Mutating a minibinder against a bacterial CULT domain

The target is a bacterial CULT domain-containing protein, possibly just one domain of it. Its site is a surface of strands and loops, rich in aromatic residues.

Target sequence: METATSTSYWFRADDGRGRRRPGQPVGQGQRQEQTGPIEAIYCKVCGRVVTSRDRKIAVQGSHLHAFFNPAGIVFELGCYSLAPGCQRAGVATSDFTWFAGYLWRYALCRQCRSHLGWFFARSGHSFFGLILANLIE

Starting binder, 85 residues: QSPEEIAQRVRAALEYHFGDDVPRDFSSPRDFLRQFAAHPNVEEVIQRGDQDDAEPAQVFIRMKDGTVLDANKVWGYLKSPGKLQ

Modelled complex:
Amino acid sequence: METATSTSYWFRADDGRGRRRPGQPVGQGQRQEQTGPIEAIYCKVCGRVVTSRDRKIAVQGSHLHAFFNPAGIVFELGCYSLAPGCQRAGVATSDFTWFAGYLWRYALCRQCRSHLGWFFARSGHSFFGLILANLIE
Amino acid sequence: QSPEEIAQRVRAALEYHFGDDVPRDFSSPRDFLRQFAAHPNVEEVIQRGDQDDAEPAQVFIRMKDGTVLDANKVWGYLKSPGKLQ
Repeated sequence: METATSTSYWFRADDGRGRRRPGQPVGQGQRQEQTGPIEAIYCKVCGRVVTSRDRKIAVQGSHLHAFFNPAGIVFELGCYSLAPGCQRAGVATSDFTWFAGYLWRYALCRQCRSHLGWFFARSGHSFFGLILANLIE
Repeated sequence: QSPEEIAQRVRAALEYHFGDDVPRDFSSPRDFLRQFAAHPNVEEVIQRGDQDDAEPAQVFIRMKDGTVLDANKVWGYLKSPGKLQ
């Protein structure tokens, strides 16, 4: 029914209009808030904590995956069980999925909306495939 | 129209209008639109939708030759996952 190319969710009011949603983070998206563990993994653009090293998992035998998309752009992904600093966006779809049997949605930084990767889900399992080039470890 | 057909049409449009100059070094919707709006072949970026949270924005890229591209489809082509080659 819905197409994989629909990204209309991420074009909401935050996209170049300057108006902010209620509930804008207060001090939780800053890199300085990751003062405890050296495990924190950050959005490269804004410094928001996205996930952590202890959330790394292997999917289909590997934590690391390199894929080409339809445009021929290479993405090197790390797989994570959780990414609390990501917001999932778009309609879940299997179109062009890299992981057979999984639907995907975009994973965007909750703070700056940078595209950090994709959320992949199927019955009984889900994970975040995050673009390593868009993260600071 | 299938996802593959949409991707092929977007690919052809990007090759025709931008050649090797397709903006690709962006990670956010705002930066994506900014880079396309700045390209010499782009006349303007048109955003439709007055309601911030009620409806998703419709965004179009109008080329100087009059062609109109759907920004959501361009983003999808550039940022969708794909099959292993």

All the structures and binding effects here come from prediction, and none from a laboratory test. Each round mutates the running best and is compared with it.

Round 1 combines S27V, D52P and V59I. In the binder, loop residue Ser27 makes a backbone hydrogen bond with target His115, loop residue Asp52 grazes target Arg12, and Val59 in strand 2 rests on target Phe11. Our model estimates that binding hardly changes, so the starting design stays. Val27 keeps the bond, which needs no particular side chain, and adds contact with target Ser114. Ile59 still meets Phe11, while Pro52 makes no lasting contact.

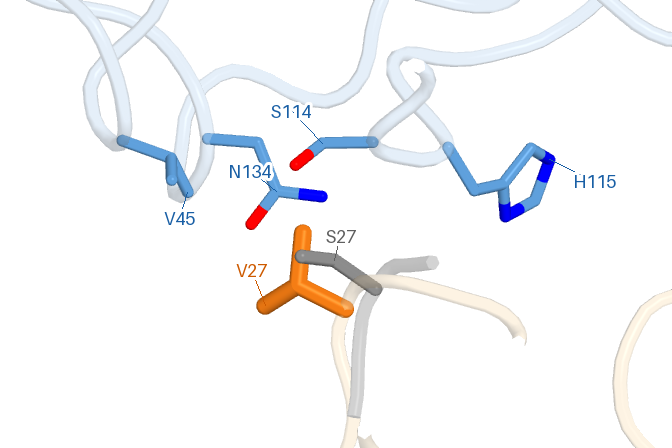
S27V with target Val45, Ser114, His115 and Asn134; close-ups show the old side chain in gray, the new in orange and target residues in blue. Dashes in these pictures mark polar contacts in a single prediction; only those that persist from model to model count as bonds in the text.

Round 2 tries D52F, K73H and G82H. The binder's Asp52 and Lys73 (helix 3) only brush the target, while its loop residue Gly82 hydrogen-bonds through the backbone to target Phe96 and Trp98. The set is predicted to strongly disfavor complex formation, with no reliable pose. Histidine may crowd a spot suited to glycine, though the other mutations could contribute.

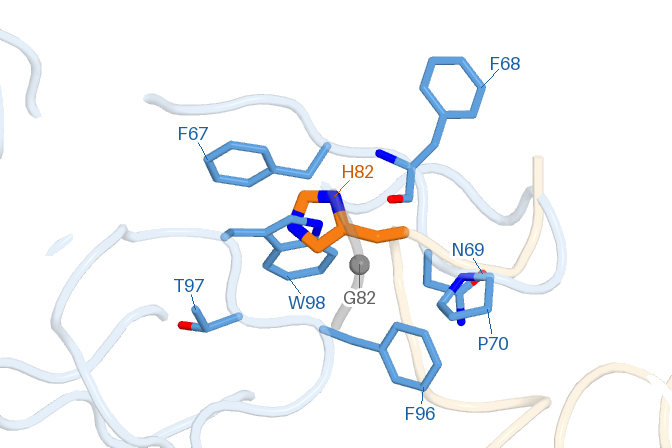
G82H laid onto the earlier pose, near target Asn69, Pro70, Phe96 and Trp98.

Round 3 brings D52N alongside N72K and L78D in helix 3. Binder Asn72 lies against target Phe11, and the backbone of binder Leu78 bonds to target Asn69. With these introduced, binding is expected to weaken sharply, and no convincing complex forms. Losing leucine's hydrophobic bulk might unsettle the helix, but the cause is not isolated.

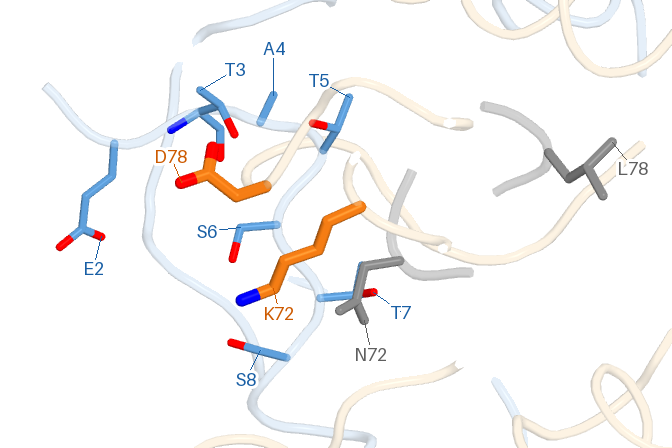
N72K and L78D laid onto the earlier pose, with target residues Glu2 through Ser8.

Round 4 tests P29L alone. Binder Pro29, in helix 2, sits against target Trp10. The model estimates a large loss of binding and cannot place the binder confidently. Proline's compact ring probably both fits the tryptophan and fixes the local backbone, which leucine cannot do.

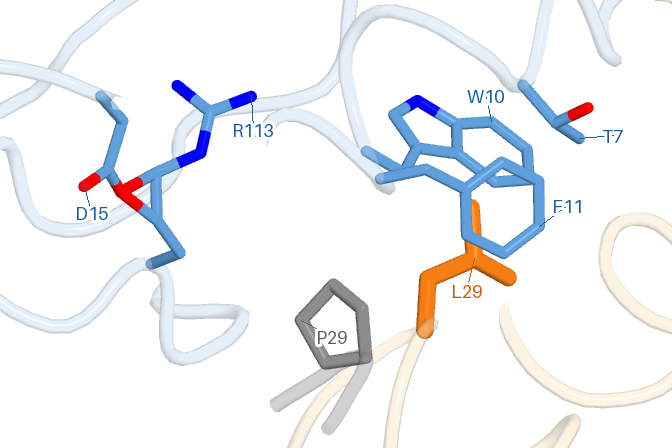
P29L with target Trp10, Phe11 and Arg113.

Round 5 makes L33K, Q47N and N72D. Binder Leu33 (helix 2) and Asn72 both touch target Phe11, while Gln47 (strand 1) has no regular partner. In the prediction, complex formation is likely unaffected, and the mutations are not kept. Lys33 and Asp72 only skim Phe11, but binder Arg11 and Tyr77 gain hydrogen bonds to the backbone of target Pro70, perhaps compensating.

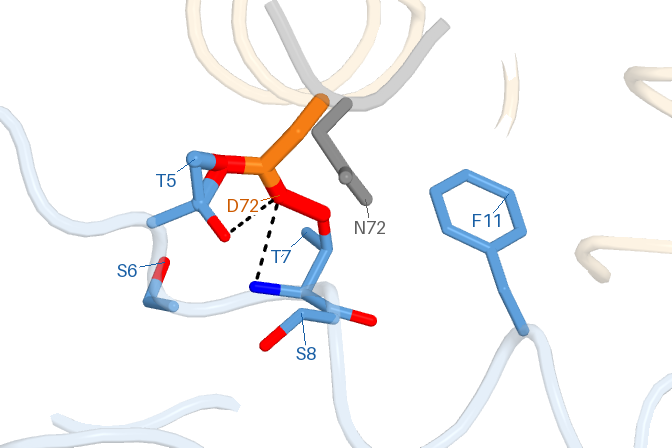
N72D with target Ser8 and Phe11.

Round 6 is P3K, in helix 1, where the binder's proline contacts target Asp95 and Phe96. With lysine there, binding is predicted to weaken. Yet Lys3 keeps those contacts, forms a salt bridge with Asp95 and hydrogen-bonds to target Thr5. The contacts don't explain the loss; proline may simply be better at starting this helix.

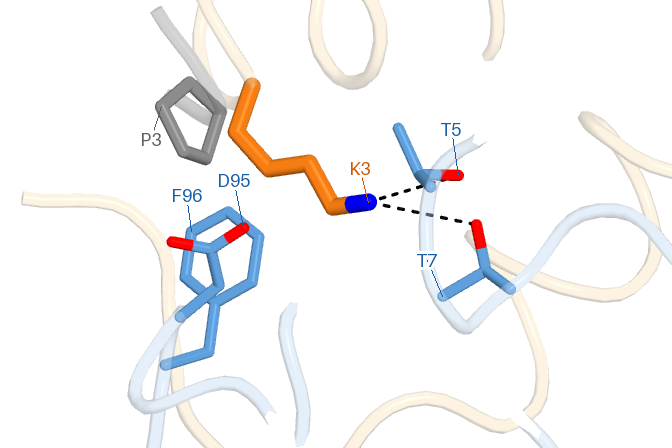
P3K with target Thr5, Asp95 and Phe96.

Round 7 puts G49D, D52I and G82W into the binder's loops. Gly49 has no consistent contact, Asp52 grazes target Arg12, and Gly82 bonds to target Phe96 and Trp98. Our model estimates much poorer binding, without a dependable pose. Bulk at 82 is again a suspect, although replacing Gly49 could also strain a turn.

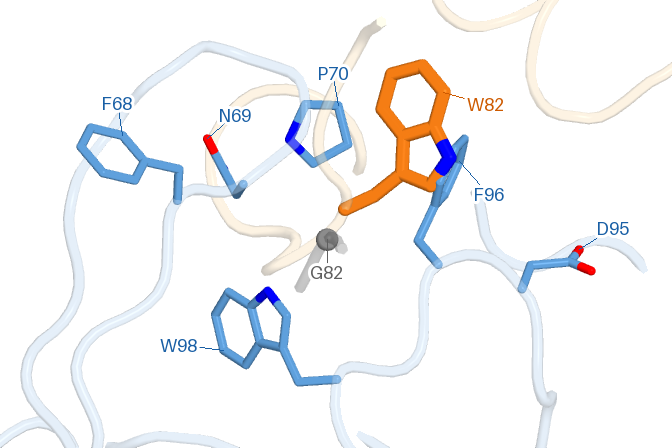
G82W laid onto the earlier pose, near target Pro70, Phe96 and Trp98.

Round 8 combines E4L, P56N and P81Y. Binder Glu4 (helix 1) leans on target Phe96, loop residue Pro56 brushes target Tyr9, and loop residue Pro81 nestles among target Trp98, Trp104 and Trp118. Together they are predicted to heavily disfavor the complex, and no clear pose emerges. Tyrosine plausibly overfills that tryptophan pocket, though it is not tested alone.

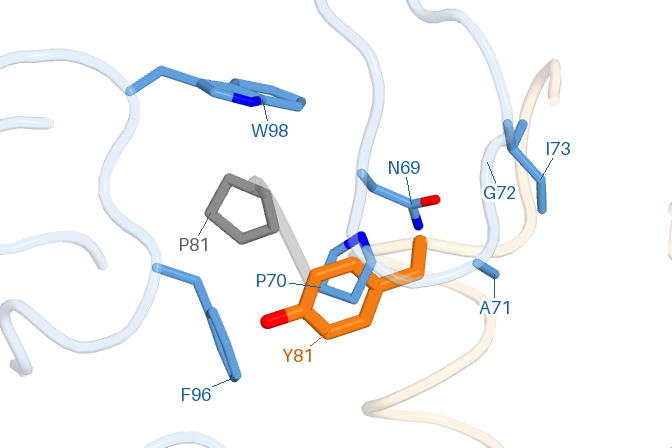
P81Y laid onto the earlier pose, near target Asn69, Ile73 and Trp98.

Round 9 tries P29G, A57V and K83N. Binder Pro29 rests on target Trp10, while the binder's loop residues Ala57 and Lys83 lightly touch target Phe11 and Phe96, respectively, among others. If these go in, predicted binding falls steeply and the placement becomes uncertain. Glycine lacks proline's ring and rigidity, which fits round 4 without proving it responsible.

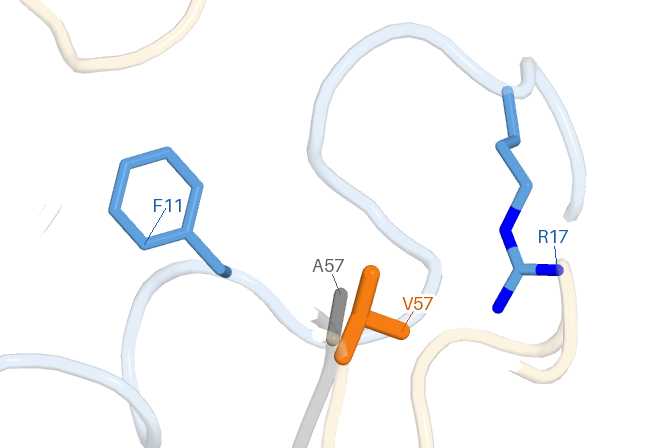
A57V laid onto the earlier pose, with target Phe11 and Arg17.

Round 10 tests Y77I in helix 3, where the binder's tyrosine covers target Pro70 and Ala71. The model estimates far weaker binding and finds no trustworthy pose. A flat aromatic ring stacks well on proline, and the shorter, branched isoleucine probably cannot offer that surface.

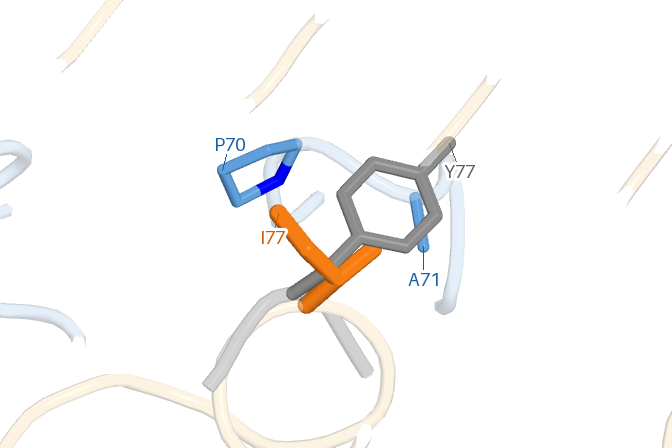
Y77I laid onto the earlier pose, with target Pro70 and Ala71.

Round 11 is R30E. Binder Arg30, in helix 2, makes no sustained contact with the target. The mutation is predicted to strongly favor complex formation, and this becomes the running best. Glu30 forms a salt bridge with target Arg113 and the pose shifts, bringing binder Ser28 against Arg113, Pro29 against target Leu108 and Leu33 against target Trp10. Reversing the charge likely turns an unfavorable approach to Arg113 into an attractive one.

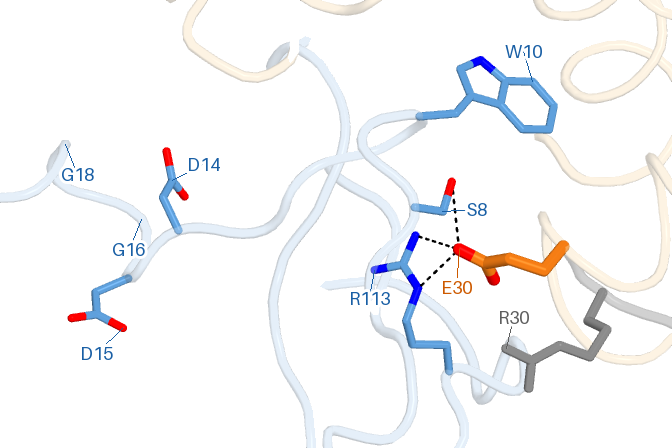
R30E with target Trp10, Asp14, Asp15 and Arg113.

Round 12 adds E4K, S27T and P81G to the new running best. Binder Glu4 touches target Phe96, Ser27 meets target Ser114 and His115, and Pro81 occupies the tryptophan pocket. With these introduced, binding is expected to drop greatly, leaving no credible pose. Glycine would empty the pocket and loosen the loop, making it a plausible but unproven cause.

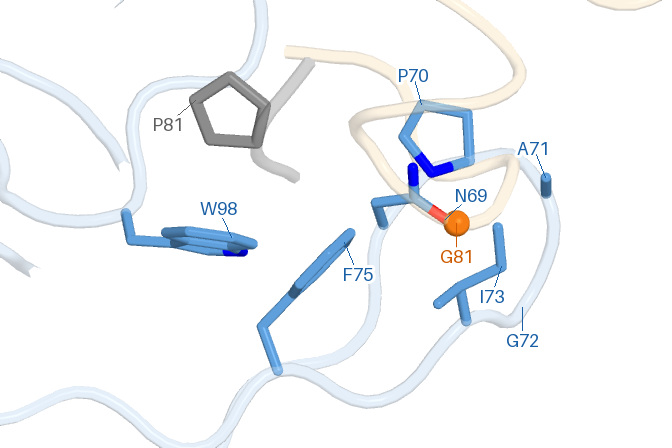
P81G laid onto the earlier pose, near target Asn69, Phe75 and Trp98.

Round 13 tests F32D in helix 2, where the binder's phenylalanine presses on target Trp10. Our model estimates that this greatly diminishes binding. Asp32 loses touch with the target, and the bond between binder Ser27 and target His115 disappears, although binder Phe26 finds new hydrophobic contacts. A small charged group is presumably a poor partner for tryptophan and may also disturb the binder's core.

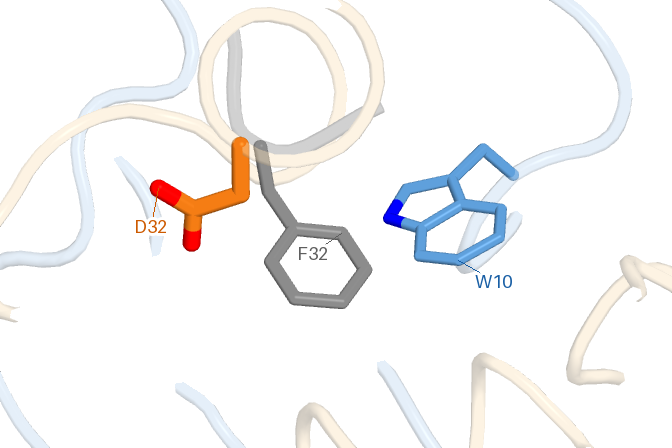
F32D with target Trp10.

Round 14 makes E4Q, Y77N and G82V. Binder Glu4 contacts target Phe96, Tyr77 covers target Pro70 and Ala71 while its backbone bonds to target Asn69, and Gly82 makes a backbone bond with Phe96. The trio likely disfavors complex formation, according to the prediction. Gln4 loses contact and Asn77 scarcely reaches the target. Val82 meets Pro70 and bonds to target Trp98, while binder Lys83 takes over the Phe96 bond. The loop can evidently rearrange around valine, but perhaps not enough to offset the lost packing.

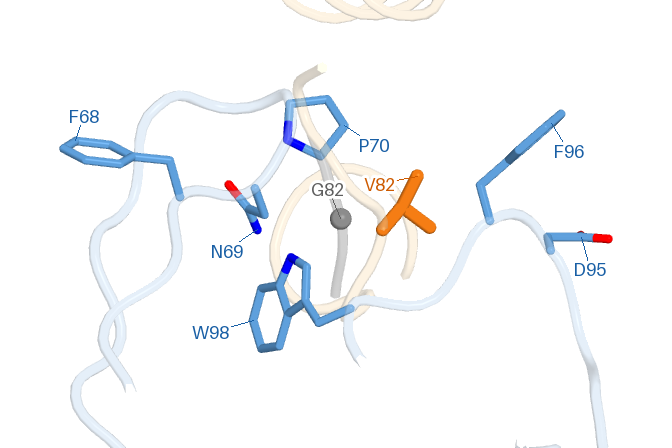
G82V with target Pro70, Phe96 and Trp98.

Round 15 combines Q47F, W75I and L84V. Binder Gln47 grazes target Trp10, and loop residue Leu84 touches target Pro70. Binder Trp75, in helix 3, spans target Trp10, Tyr106 and His115 and hydrogen-bonds to Tyr106. If these are introduced, modelled binding weakens markedly. The pose shifts and binder Glu30 no longer lies against target Arg113. Phe47 meets target Gly16 and Val84 meets target Trp98, while Ile75 reaches only target Trp10 and Phe11. Losing tryptophan's reach and hydrogen bond is a reasonable explanation, though not isolated.

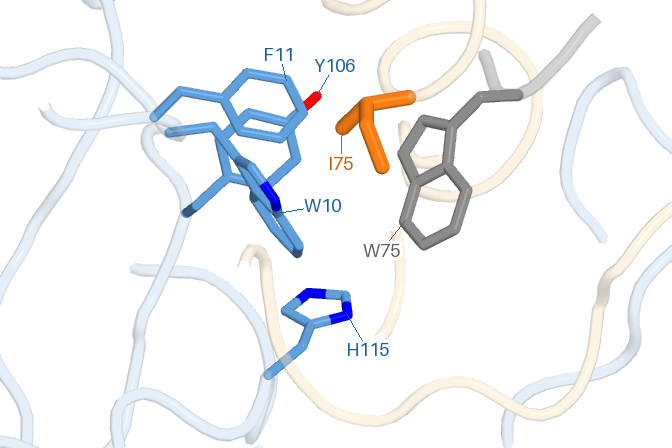
W75I with target Trp10, Phe11, Tyr106 and His115.

Round 16 tries A7R, R34E and L84Q. Binder Ala7 (helix 1) just brushes target Pro70 and Phe96, Arg34 (helix 2) has no steady partner, and Leu84 rests on Pro70. The model estimates that binding improves, so all three join the running best. Arg7 lies against Pro70 and Phe96, Gln84 meets target Phe67, and Glu34 stays out of contact. Binder Glu55 gains a hydrogen bond to the backbone of target Arg12, while binder Tyr77 and Gly82 lose their bonds to target Asn69 and Phe96, respectively. Arginine's long chain may fill space that alanine leaves open, but the credit cannot be divided.

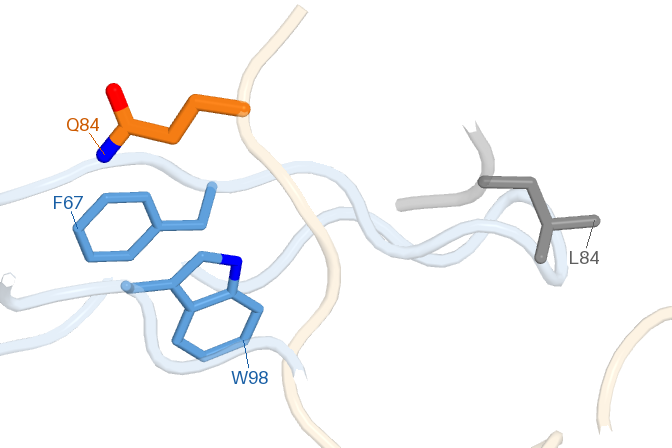
L84Q with target Phe67 and Trp98, the old binder laid onto the new pose.

Round 17 tests R7I, replacing the binder arginine that lies against target Pro70 and Phe96. Complex formation is predicted to be about the same, so Arg7 stays. Ile7 keeps both contacts, and the Tyr77 and Gly82 bonds return as the Glu55 bond goes. This suggests that position 7 supplies packing surface and does not need a positive charge.

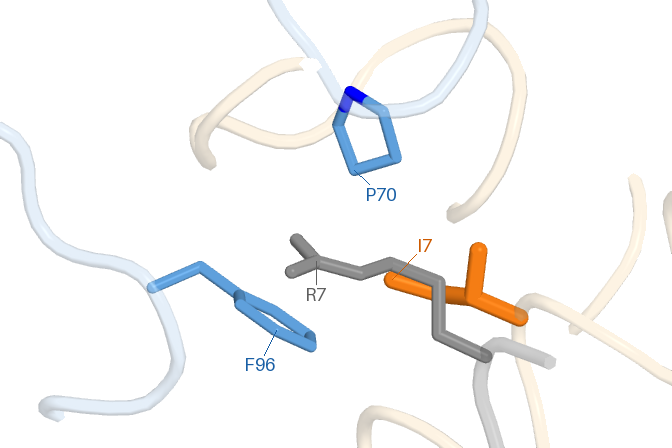
R7I with target Pro70 and Phe96.

Round 18 makes S27I, E30T and V59W. Binder Ser27 bonds to target His115, Glu30 pairs with target Arg113, and Val59 now touches target Trp10. With these introduced, binding is expected to weaken greatly. The pose shifts: Ile27 keeps its bond and adds contacts with target Val45, Ser114 and Asn134, and Trp59 meets target Phe11 and Arg20. Thr30 makes no salt bridge, however, and the contacts that binder Ser28 and Pro29 gained in round 11 vanish. Losing the glutamate probably matters, though the bulkier neighbors may share the blame.

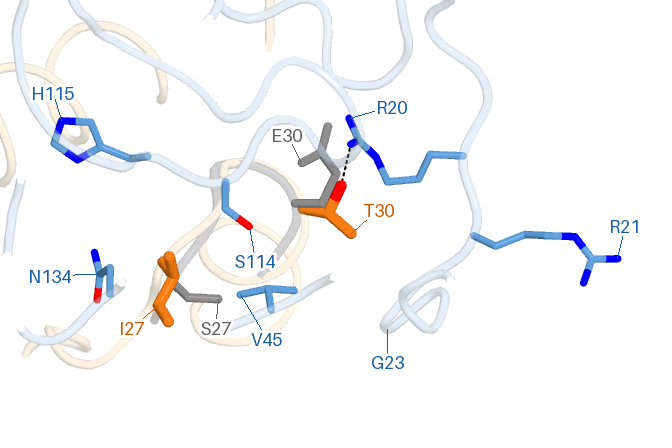
S27I and E30T with target Arg20, Val45, Ser114 and His115, the old binder laid onto the new pose.

The overall best is the round 16 design, carrying A7R, R30E, R34E and L84Q. It is predicted to bind far better than the start, with a confidently modelled interface.

Final sequence: QSPEEIRQRVRAALEYHFGDDVPRDFSSPEDFLEQFAAHPNVEEVIQRGDQDDAEPAQVFIRMKDGTVLDANKVWGYLKSPGKQQ

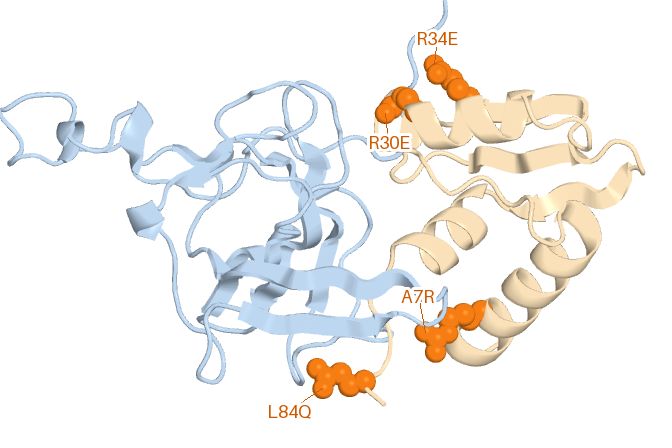
The whole final complex, with the target in pale blue, the binder in pale orange and side chains that differ from the start as orange spheres.

So what does this target want? The predictions favor an acidic residue at binder position 30, facing target Arg113. Single mutations also support a rigid Pro29 and an aromatic Phe32 against target Trp10, an aromatic Tyr77 by target Ala71, and Pro3 beside target Asp95 and Phe96. At binder position 7, arginine and isoleucine serve about equally against target Pro70 and Phe96.

Less directly, since the evidence comes from combined mutations, the predictions favor binder Trp75 reaching from target Trp10 to Tyr106 and His115, Pro81 among target Trp98, Trp104 and Trp118, and glycine at 82. Binder residues 78 to 82 supply backbone hydrogen bonds to target Asn69, Trp98 and Trp118, so their shape looks worth preserving. Avoid trading the aromatic anchors for smaller side chains, replacing the interface prolines at 3, 29 and 81, or adding bulk at 82. And judge a new contact by the whole complex, since even an added salt bridge can accompany weaker predicted binding.